# Designing an antibody Fv against a DUF2007 protein

The target is a DUF2007 domain-containing protein from a candidate division WOR-3 bacterium, possibly just one domain of it.

Target sequence: MALKVLYKPKSEIEAITIQSFLESIGIKAFIRSYDLPYFDGIAKMMKAHWGEILVAEEDFEKANEFLKEFLSEKND

Starting Fv: VH: QVQLVESGAEVKKPGSSVKVSCKASGGTLRRDLISWVRQAPGQGPEWMGGIVSKFGLEKYAPKFQGRVTITADDFAGTVYMELSSLRSEDTAMYYCAKTSFKKGRIYMDVWGKGTTVTVSS VL: QSVLTQPPSVSAAPGQKVTISCSGSSSEYWLLFLSWYQQLPGTAPKLLIYDGTKRPSGIPDRFSGSKSGTSATLGITGLQTGDEADYYCGTVDASLSSPWVFGGGTKLTVL

Modelled complex:
């Protein structure tokens, strides 16, 4: 089983929001928060992103499609 | 706006199965979660499960896992729910409902009119 | 992991206002997708408020929703006899064994 990074949320709330969405439609999603081992340039990057949301490789295409719609401000 | 209509009321004996349909008009449902929700007399709604037909994604509440099967016929615009091993406690109004999940929001925006399933000996 | 809790009933006279509360677990995640539904006697539920505070088209502004820390509230002003119904909160939370959950409902009586 291979996991693939789907999205990099900016906060824990955004991570839980996206996980809740994906699992409500039947896609298993995993959350990984970033470690903070040292702060110079990496601390700046980590303030931009809180962590990662991962899905199984076989779920990536469908998860990505629905997530783009979920996050889109445009009406279709 | 899409409209949802469930099949007609049914009276069933304990131990049998029921299959209810939910037909859509005025739109497509392929990308939406179509849920089945039941409501016993005097009680709140209870989510049973749902389907997103575009990729065959299904999710079931643990209480109904193994007894409920939800399927879709995208060509007919219809979603089906089959509940097996019926008991008197399954007597309820059964609804299909469409979940919107665009623009970072999730809510059940369209509900069918509902159909009664009565389980009696 | 906790059921959404609503008072079983509320009542008020026509023209008055009422509030209906919805409480979940101490976690705030159940508030992320909170919505309210109206069920008039003999009818299906109808979406009244989504995203905790927002009204869909066609819902009059005397219906309002708010969220405060650990609870959500549906407010109804200018009560009419036609508002007599059951009201449900509902949400999605991935931490729950059933990701879709509803409150037990609140019966509004307009006297």
């Amino acid at each position: 089983m291979a996991l693939k990074v789907l999205y990099k949320p900016k906060s824990e709330i955004e991570a839980i929001t996206i996980q809740s969405f994906l699992e409500s439609i039947g896609i298993k999603a995993f959350i990984r928060s970033y470690d903070l081992p040292y702060f110079d340039g990496i601390a700046k990057m980590m303030k931009a992103h809180w962590g990662e949301i991962l899905v199984a490789e076989e779920d990536f295409e469908k998860a990505n499609e629905f997530l783009k719609e979920f996050l889109s401000e445009k009406n279709d | 706006q899409v409209q949802l209509v469930e099949s007609g009321a049914e009276v069933k004996k304990p131990g049998s199965s029921v299959k209810v349909s939910c037909k859509a008009s005025g739109g497509t449902l392929r990308r939406d979660l179509i849920s089945w929700v039941r409501q016993a007399p005097g009680q709140g709604p209870e989510w049973m499960g749902g389907i997103v037909s575009k990729f065959g994604l299904e999710k079931y509440a643990p209480k109904f896992q193994g007894r409920v099967t939800i399927t879709a016929d995208d060509f007919a615009g219809t979603v089906y729910m089959e509940l097996s091993s019926l008991r008197s406690e399954d007597t309820a109004m059964y609804y299909c409902a469409k979940t919107s999940f665009k623009k970072g929001r999730i809510y059940m925006d369209v509900w069918g009119k509902g159909t009664t399933v009565t389980v009696s000996s | 992991q906790s059921v959404l809790t609503q008072p079983p009933s509320v009542s008020a006279a026509p023209g008055q206002k009422v509030t209906i509360s919805c409480s979940g677990s101490s976690s705030e995640y159940w508030l992320l997708f909170l919505s309210w539904y109206q069920q008039l006697p003999g009818t299906a539920p109808k979406l009244l408020i989504y995203d905790g505070t927002k009204r869909p088209s066609g819902i009059p502004d005397r219906f309002s929703g708010s969220k405060s820390g650990t609870s959500a509230t549906l407010g109804i002003t200018g009560l009419q006899t036609g508002d007599e119904a059951d009201y449900y909160c509902g949400t999605v939370d991935a931490s729950l064994s059933s990701p879709w959950v509803f409150g037990g409902g609140t019966k509004l009586t307009v006297l």

The site is largely helical, spanning Glu12 to Ile27 and Lys62 to Asp76, with hydrophobic residues such as Phe21, Ile25, Phe66 and Phe70 alongside several glutamates. Numbering is sequential along each chain. Antibody residues are marked heavy-chain or light-chain, and their partners belong to the target.

All structures and binding effects here are computed, not measured. Each mutant is compared with the template, the best design so far, which stays in place unless a replacement is stated.

## 1. Heavy-chain V52A, light-chain Y29S/F33Y

Q: Heavy-chain Val52 contacts Ile25 and Phe66. Light-chain Tyr29 hydrogen-bonds to Glu12 and touches Ile13 and Ile16, while light-chain Phe33 meets Thr17, Ser20 and Phe70. What follows from changing all three?

A: The mutant is expected to be a weaker binder. It has no reliable pose, so lost packing from the smaller side chains is only a guess.

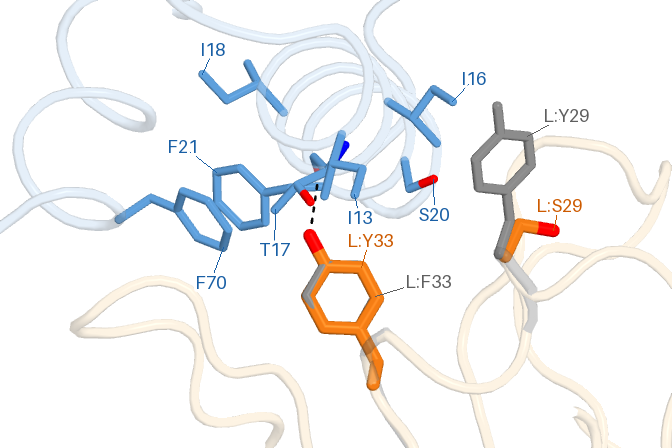
Light-chain F33Y/Y29S near target Ile13, Ile16, Thr17 and Phe70, with old side chains gray, new ones orange and target residues blue. Throughout, dashed lines are the polar contacts of just the one model drawn; only those that persist from model to model count as bonds in the text.

## 2. Heavy-chain R31Y, light-chain A94S

Q: Heavy-chain Arg31 forms a salt bridge with Glu65, and light-chain Ala94 rests against Gln19 and Ser20. How do tyrosine and serine compare?

A: A weaker binder is expected. The replacements hydrogen-bond to Glu65 and Gln19 respectively, but the salt bridge and a backbone bond from heavy-chain Lys103 to Phe70 disappear, perhaps outweighing the gains.

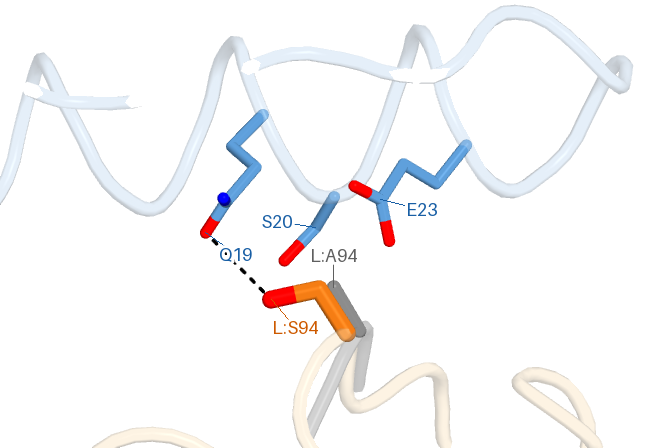
Light-chain A94S with target Gln19, Ser20 and Glu23.

## 3. Heavy-chain R31V/L33Q/V52D

Q: Heavy-chain Arg31 pairs with Glu65, Leu33 grazes Ser24 and Ile25, and Val52 contacts Ile25 and Phe66. What does rearranging their polarity do?

A: Predicted binding is about the same. Heavy-chain Val31 touches Phe66 and Glu69, Asp52 keeps only Phe66, and Gln33 hydrogen-bonds to the Ser24 backbone, possibly offsetting the lost salt bridge.

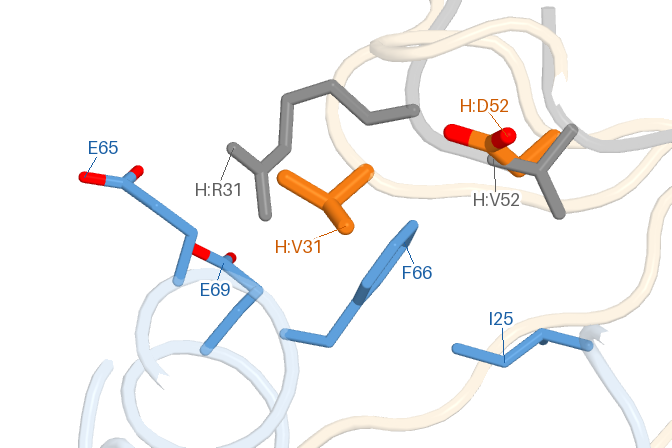
Heavy-chain R31V/V52D with target Ile25, Glu65, Phe66 and Glu69.

## 4. Heavy-chain L33Y/S100Y

Q: Heavy-chain Leu33 only brushes Ser24 and Ile25, and Ser100 has no steady partner. What happens with tyrosine at both?

A: This mutant is expected to be a stronger binder and becomes the template. Heavy-chain Tyr33 packs against Ser24 and Ile25 and hydrogen-bonds to the Ser24 backbone, while Tyr100 just grazes Asn75. Heavy-chain Lys103 gains a backbone bond to Ser72, though Ile106 leaves Phe21 and Phe70. The contacts suggest position 33 matters more, but neither mutation is tested alone.

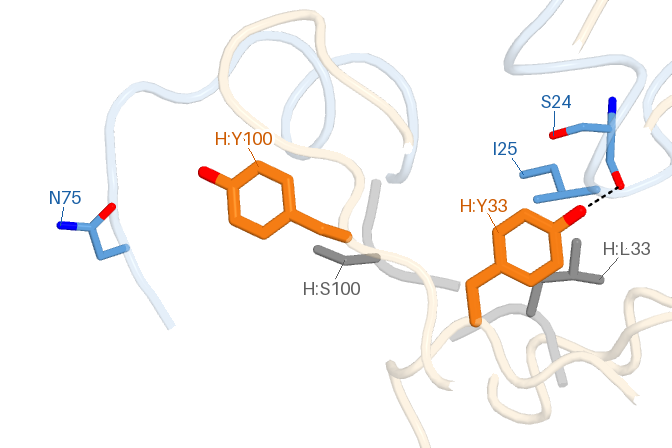
Heavy-chain L33Y/S100Y with target Ser24, Ile25 and Asn75.

## 5. Heavy-chain R105W

Q: Heavy-chain Arg105 scarcely reaches Phe70. How does tryptophan fare?

A: The result is expected to be a weaker binder. The ring hardly touches Phe70 either, and heavy-chain Lys103 loses a hydrogen bond to Asn75 as Ile106 regains its packing. The effect may be indirect, through the shape of CDR-H3.

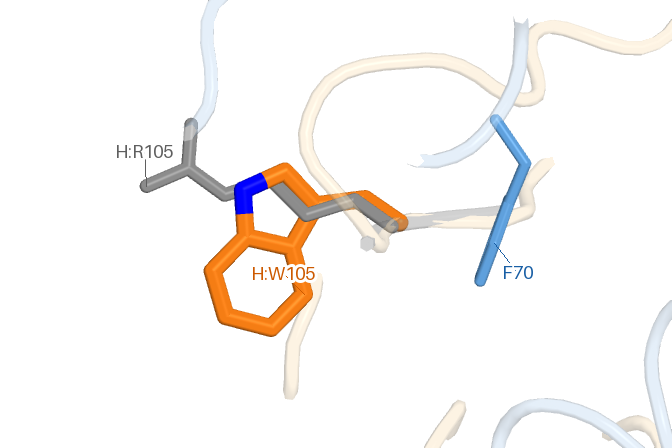
Heavy-chain R105W with target Phe70.

## 6. Heavy-chain K102I

Q: Heavy-chain Lys102 lies against Glu69 and Asp76. What does isoleucine do there?

A: A much weaker binder is expected. Isoleucine leaves both acids and merely skims Phe70, and heavy-chain Lys103 loses its backbone bond to Ser72. This acidic patch probably favors a long, positive side chain.

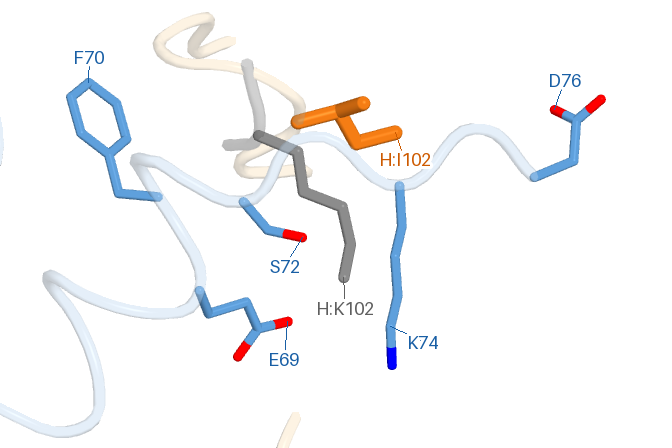
Heavy-chain K102I with target Glu69, Phe70 and Asp76.

## 7. Heavy-chain V52L/K102D/G104F

Q: Heavy-chain Val52 meets Ile25 and Phe66, Lys102 meets Glu69 and Asp76, and Gly104 makes a backbone hydrogen bond with Phe70. What comes of two enlargements and a charge reversal?

A: The combination is expected to be a far weaker binder, and no dependable pose emerges. Aspartate may repel the nearby acids, but the three effects cannot be separated.

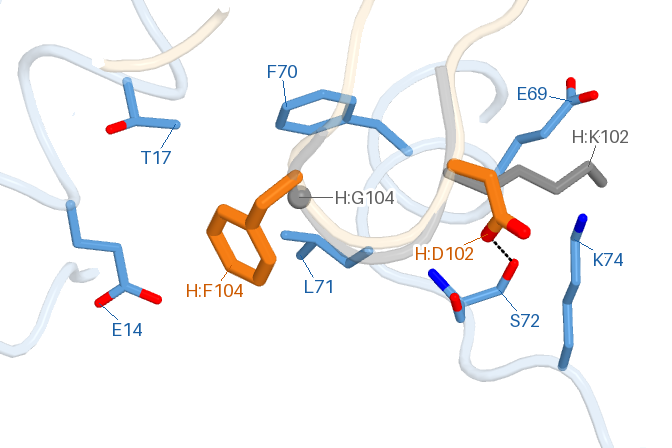
Heavy-chain K102D/G104F with target Thr17, Glu69, Phe70 and Leu71.

## 8. Heavy-chain G104L

Q: Heavy-chain Gly104 offers Phe70 only a backbone hydrogen bond. What if it becomes leucine?

A: A stronger binder is expected, making this the new template. Leucine keeps the bond and packs against Thr17, Phe70 and Leu71, apparently filling a largely hydrophobic space that glycine leaves empty.

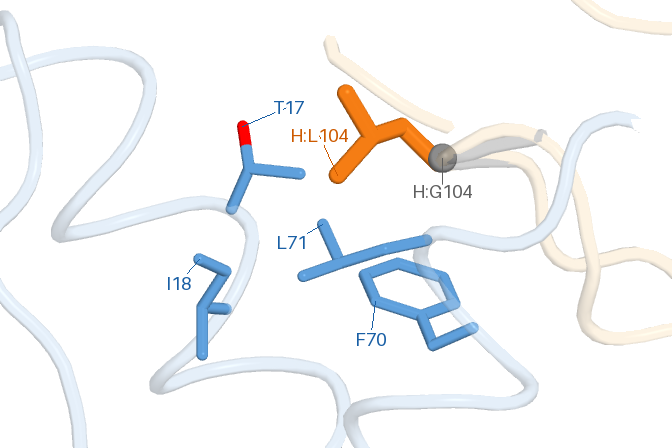
Heavy-chain G104L with target Thr17, Ile18, Phe70 and Leu71.

## 9. Heavy-chain F55R/R105F

Q: Heavy-chain Phe55 lies across Glu61, Lys62, Glu65 and Phe66, while Arg105 grazes Phe70. What does exchanging their side chains do?

A: It gives what is expected to be a much weaker binder. Heavy-chain Arg55 forms a salt bridge with Glu65, but Lys54 loses its own to that residue, and Arg31 loses one to Glu69. The positive charges may compete. Heavy-chain Phe105 adds little contact and could also contribute, given the R105W result.

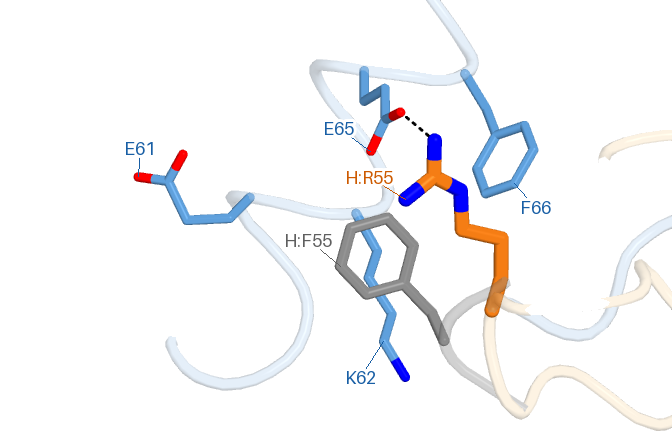
Heavy-chain F55R with target Glu61, Lys62, Glu65 and Phe66.

## 10. Heavy-chain F55H, light-chain E28T/F33L

Q: Heavy-chain Phe55 contacts Glu61, Lys62, Glu65 and Phe66. Light-chain Glu28 has no lasting partner, and light-chain Phe33 touches Thr17, Ser20 and Phe70. How does this trio fare?

A: The mutant is expected to be a stronger binder and takes over as template. Heavy-chain His55 hydrogen-bonds to Glu65 while still packing against Lys62 and Phe66, which plausibly suits this mixed surface. Light-chain Thr28 stays free, light-chain Leu33 keeps only Thr17, and heavy-chain Phe101 now reaches Phe70. No single mutation can be credited.

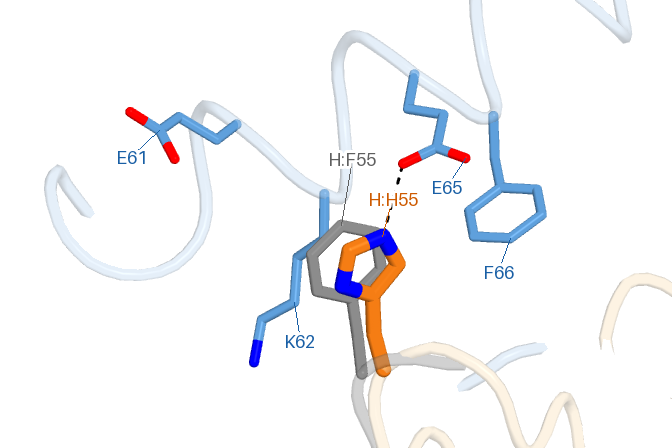
Heavy-chain F55H with target Glu61, Lys62, Glu65 and Phe66.

## 11. Heavy-chain F101Y

Q: Heavy-chain Phe101 sits among Phe21, Phe66, Glu69 and Phe70. Does a hydroxyl matter?

A: Little change in binding is predicted. Tyrosine keeps all these partners except Phe70, suggesting that either ring fits.

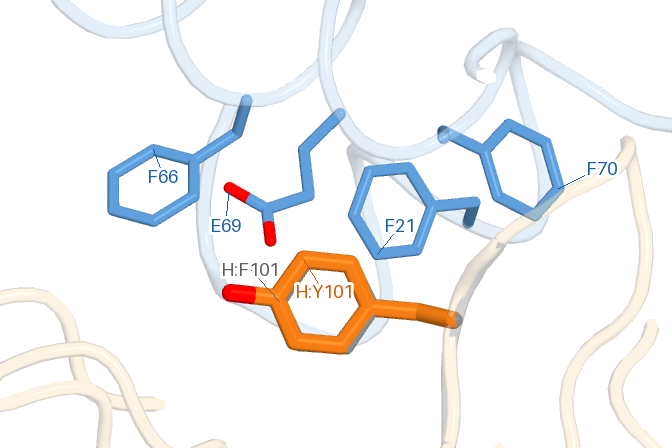
Heavy-chain F101Y with target Phe21, Phe66, Glu69 and Phe70.

## 12. Heavy-chain F101Y/K102R, light-chain L32K

Q: Heavy-chain Phe101 occupies that aromatic cluster, Lys102 salt-bridges Glu69 and touches Asp76, and light-chain Leu32 contacts Ile13 and Ile16. What is the joint effect?

A: The mutant is expected to be a comparable binder. Heavy-chain Tyr101 again gives up Phe70, while Arg102 preserves lysine's charge and contacts. Light-chain Lys32 keeps only Ile13, perhaps compensated by extra packing from light-chain Tyr29.

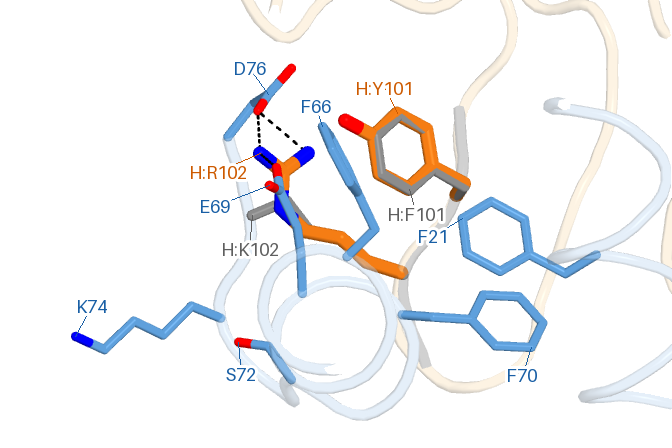
Heavy-chain K102R/F101Y with target Phe21, Phe66, Glu69 and Asp76.

## 13. Heavy-chain F101Y/K102R/R105H

Q: Heavy-chain Phe101 contacts the target's phenylalanines, Lys102 pairs with Glu69, and Arg105 brushes Phe70. What happens when histidine accompanies tyrosine and arginine?

A: Binding is predicted to hold level. Heavy-chain Tyr101 hydrogen-bonds to Glu69 and Arg102 bridges both Glu69 and Asp76, yet these bonds bring no net gain. Heavy-chain His105 remains peripheral, and the contacts do not explain why it is tolerated when tryptophan is not.

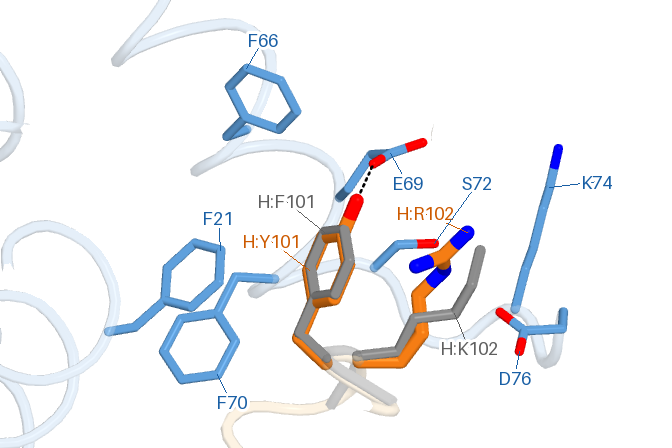
Heavy-chain F101Y/K102R with target Phe66, Glu69, Phe70 and Asp76.

## 14. Heavy-chain Y33M

Q: Heavy-chain Tyr33 packs against Ser24 and Ile25 and hydrogen-bonds to Ser24, including its backbone. How does methionine compare?

A: It is expected to make a weaker binder. Methionine retains the packing but loses the hydrogen bonds, which suggests that tyrosine's hydroxyl matters.

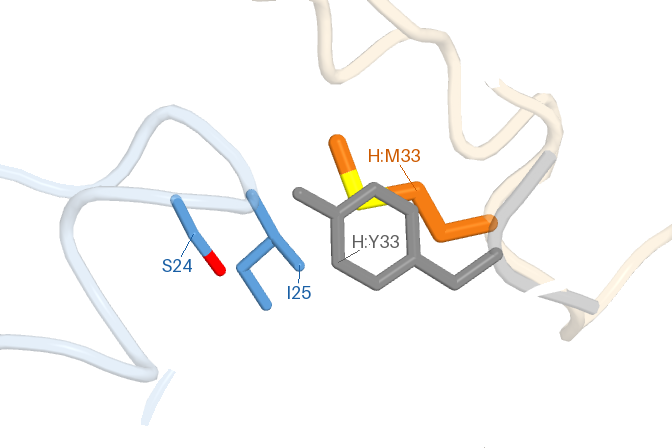
Heavy-chain Y33M with target Ser24 and Ile25.

## 15. Heavy-chain F101Y/K102R, light-chain S98T

Q: Heavy-chain Phe101 and Lys102 flank Glu69, while light-chain Ser98 makes no consistent contact. What does changing all three do?

A: An equivalent binder is expected. Heavy-chain Tyr101 lets go of Phe70, Arg102 pairs with Glu69 and Asp76, and light-chain Thr98 finds no steady partner. The chemistry probably changes too little to matter.

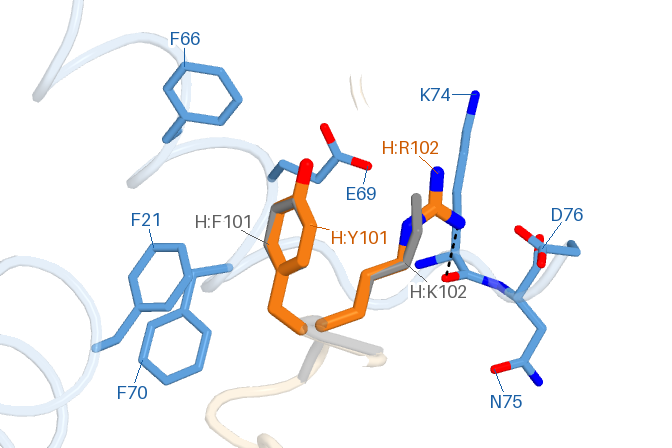
Heavy-chain K102R/F101Y with target Phe21, Phe66, Glu69 and Asp76.

## 16. Heavy-chain Y33F/K59R/R105D

Q: Heavy-chain Tyr33 hydrogen-bonds to Ser24, Lys59 touches Ser24 and Gly26, and Arg105 skims Phe70. How do the replacements fare?

A: Together they are expected to make a far weaker binder. Heavy-chain Phe33 keeps only Ile25, Arg59 trades Ser24 for a hydrogen bond to the Glu23 backbone, and Asp105 stays marginal. Losing the hydroxyl fits the Y33M result, though an added negative charge near this acidic target may also cost.

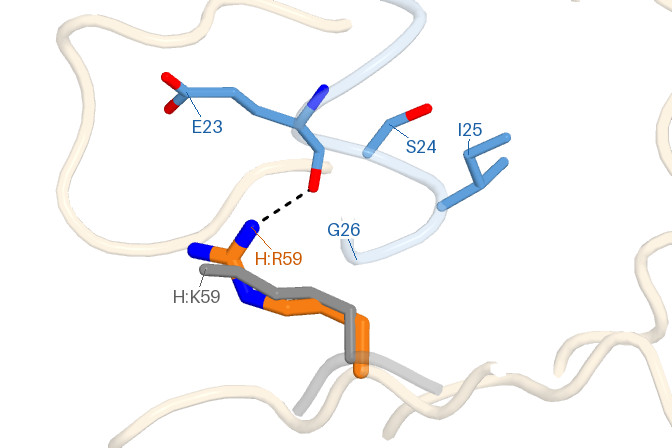
Heavy-chain K59R with target Glu23, Ser24, Ile25 and Gly26.

## 17. Heavy-chain L57A/F101Y/K102R

Q: Heavy-chain Leu57 contacts Ile27, Lys62 and Phe66, Phe101 sits in the aromatic cluster, and Lys102 pairs with Glu69. What results from this combination?

A: The prediction is essentially unchanged binding. Heavy-chain Ala57 keeps only Phe66, and Arg31 and Arg102 lack the template's salt bridges to Glu65 and Glu69 respectively. New hydrogen bonds from heavy-chain Tyr101 to Glu69 and Tyr100 to Asn75 may compensate.

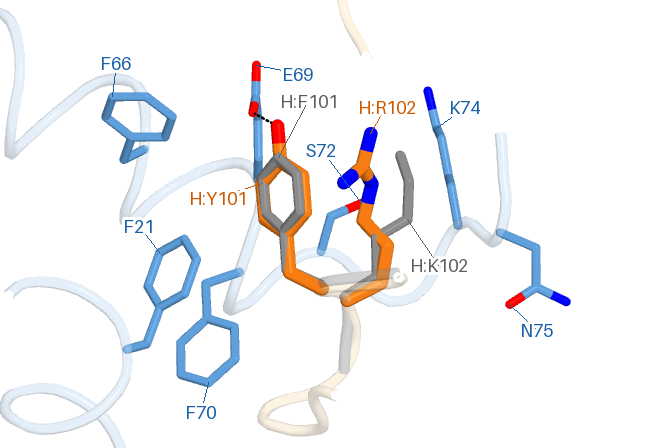
Heavy-chain F101Y/K102R with target Phe21, Glu69, Phe70 and Asn75.

## What this target wants

The best design is mutant 10, carrying heavy-chain L33Y/F55H/S100Y/G104L and light-chain E28T/F33L. It has a confidently modelled interface and is expected to be a far stronger binder than the start.

Final Fv: VH: QVQLVESGAEVKKPGSSVKVSCKASGGTLRRDYISWVRQAPGQGPEWMGGIVSKHGLEKYAPKFQGRVTITADDFAGTVYMELSSLRSEDTAMYYCAKTYFKKLRIYMDVWGKGTTVTVSS VL: QSVLTQPPSVSAAPGQKVTISCSGSSSTYWLLLLSWYQQLPGTAPKLLIYDGTKRPSGIPDRFSGSKSGTSATLGITGLQTGDEADYYCGTVDASLSSPWVFGGGTKLTVL

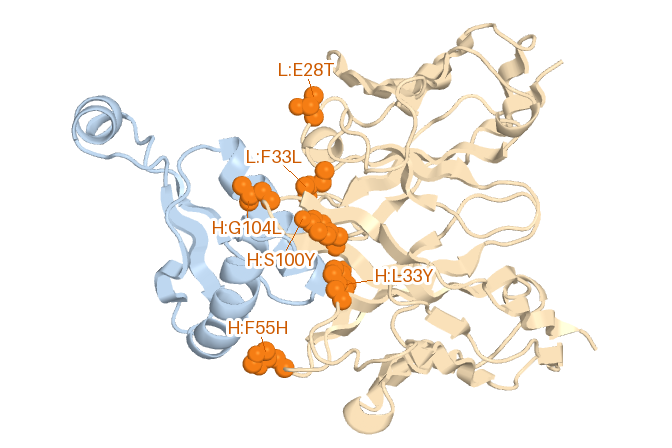
The final complex, with the target pale blue, the binder pale orange and side chains that differ from the start as orange spheres.

On the heavy chain, the predictions favor leucine at 104 against Thr17, Phe70 and Leu71, phenylalanine or tyrosine at 101 among the target's phenylalanines, and lysine or arginine at 102 beside Glu69 and Asp76. The backbone of heavy-chain 103 and 104 bonds to Phe70 and Ser72. Heavy-chain 33 favors tyrosine, which both packs and hydrogen-bonds at Ser24. Glu65 is served by heavy-chain Arg31, Lys54 and His55, although histidine's benefit is not isolated. Light-chain Tyr29, Leu32, Leu33, Val92 and Ala94 line the helix from Glu12 to Glu23, mostly through packing.

The predictions argue against removing the positive charge at heavy-chain 102, losing the hydroxyl at heavy-chain 33 or placing tryptophan at heavy-chain 105. Less certainly, since they appear only in combinations, they disfavor arginine at heavy-chain 55 and phenylalanine or aspartate at heavy-chain 105.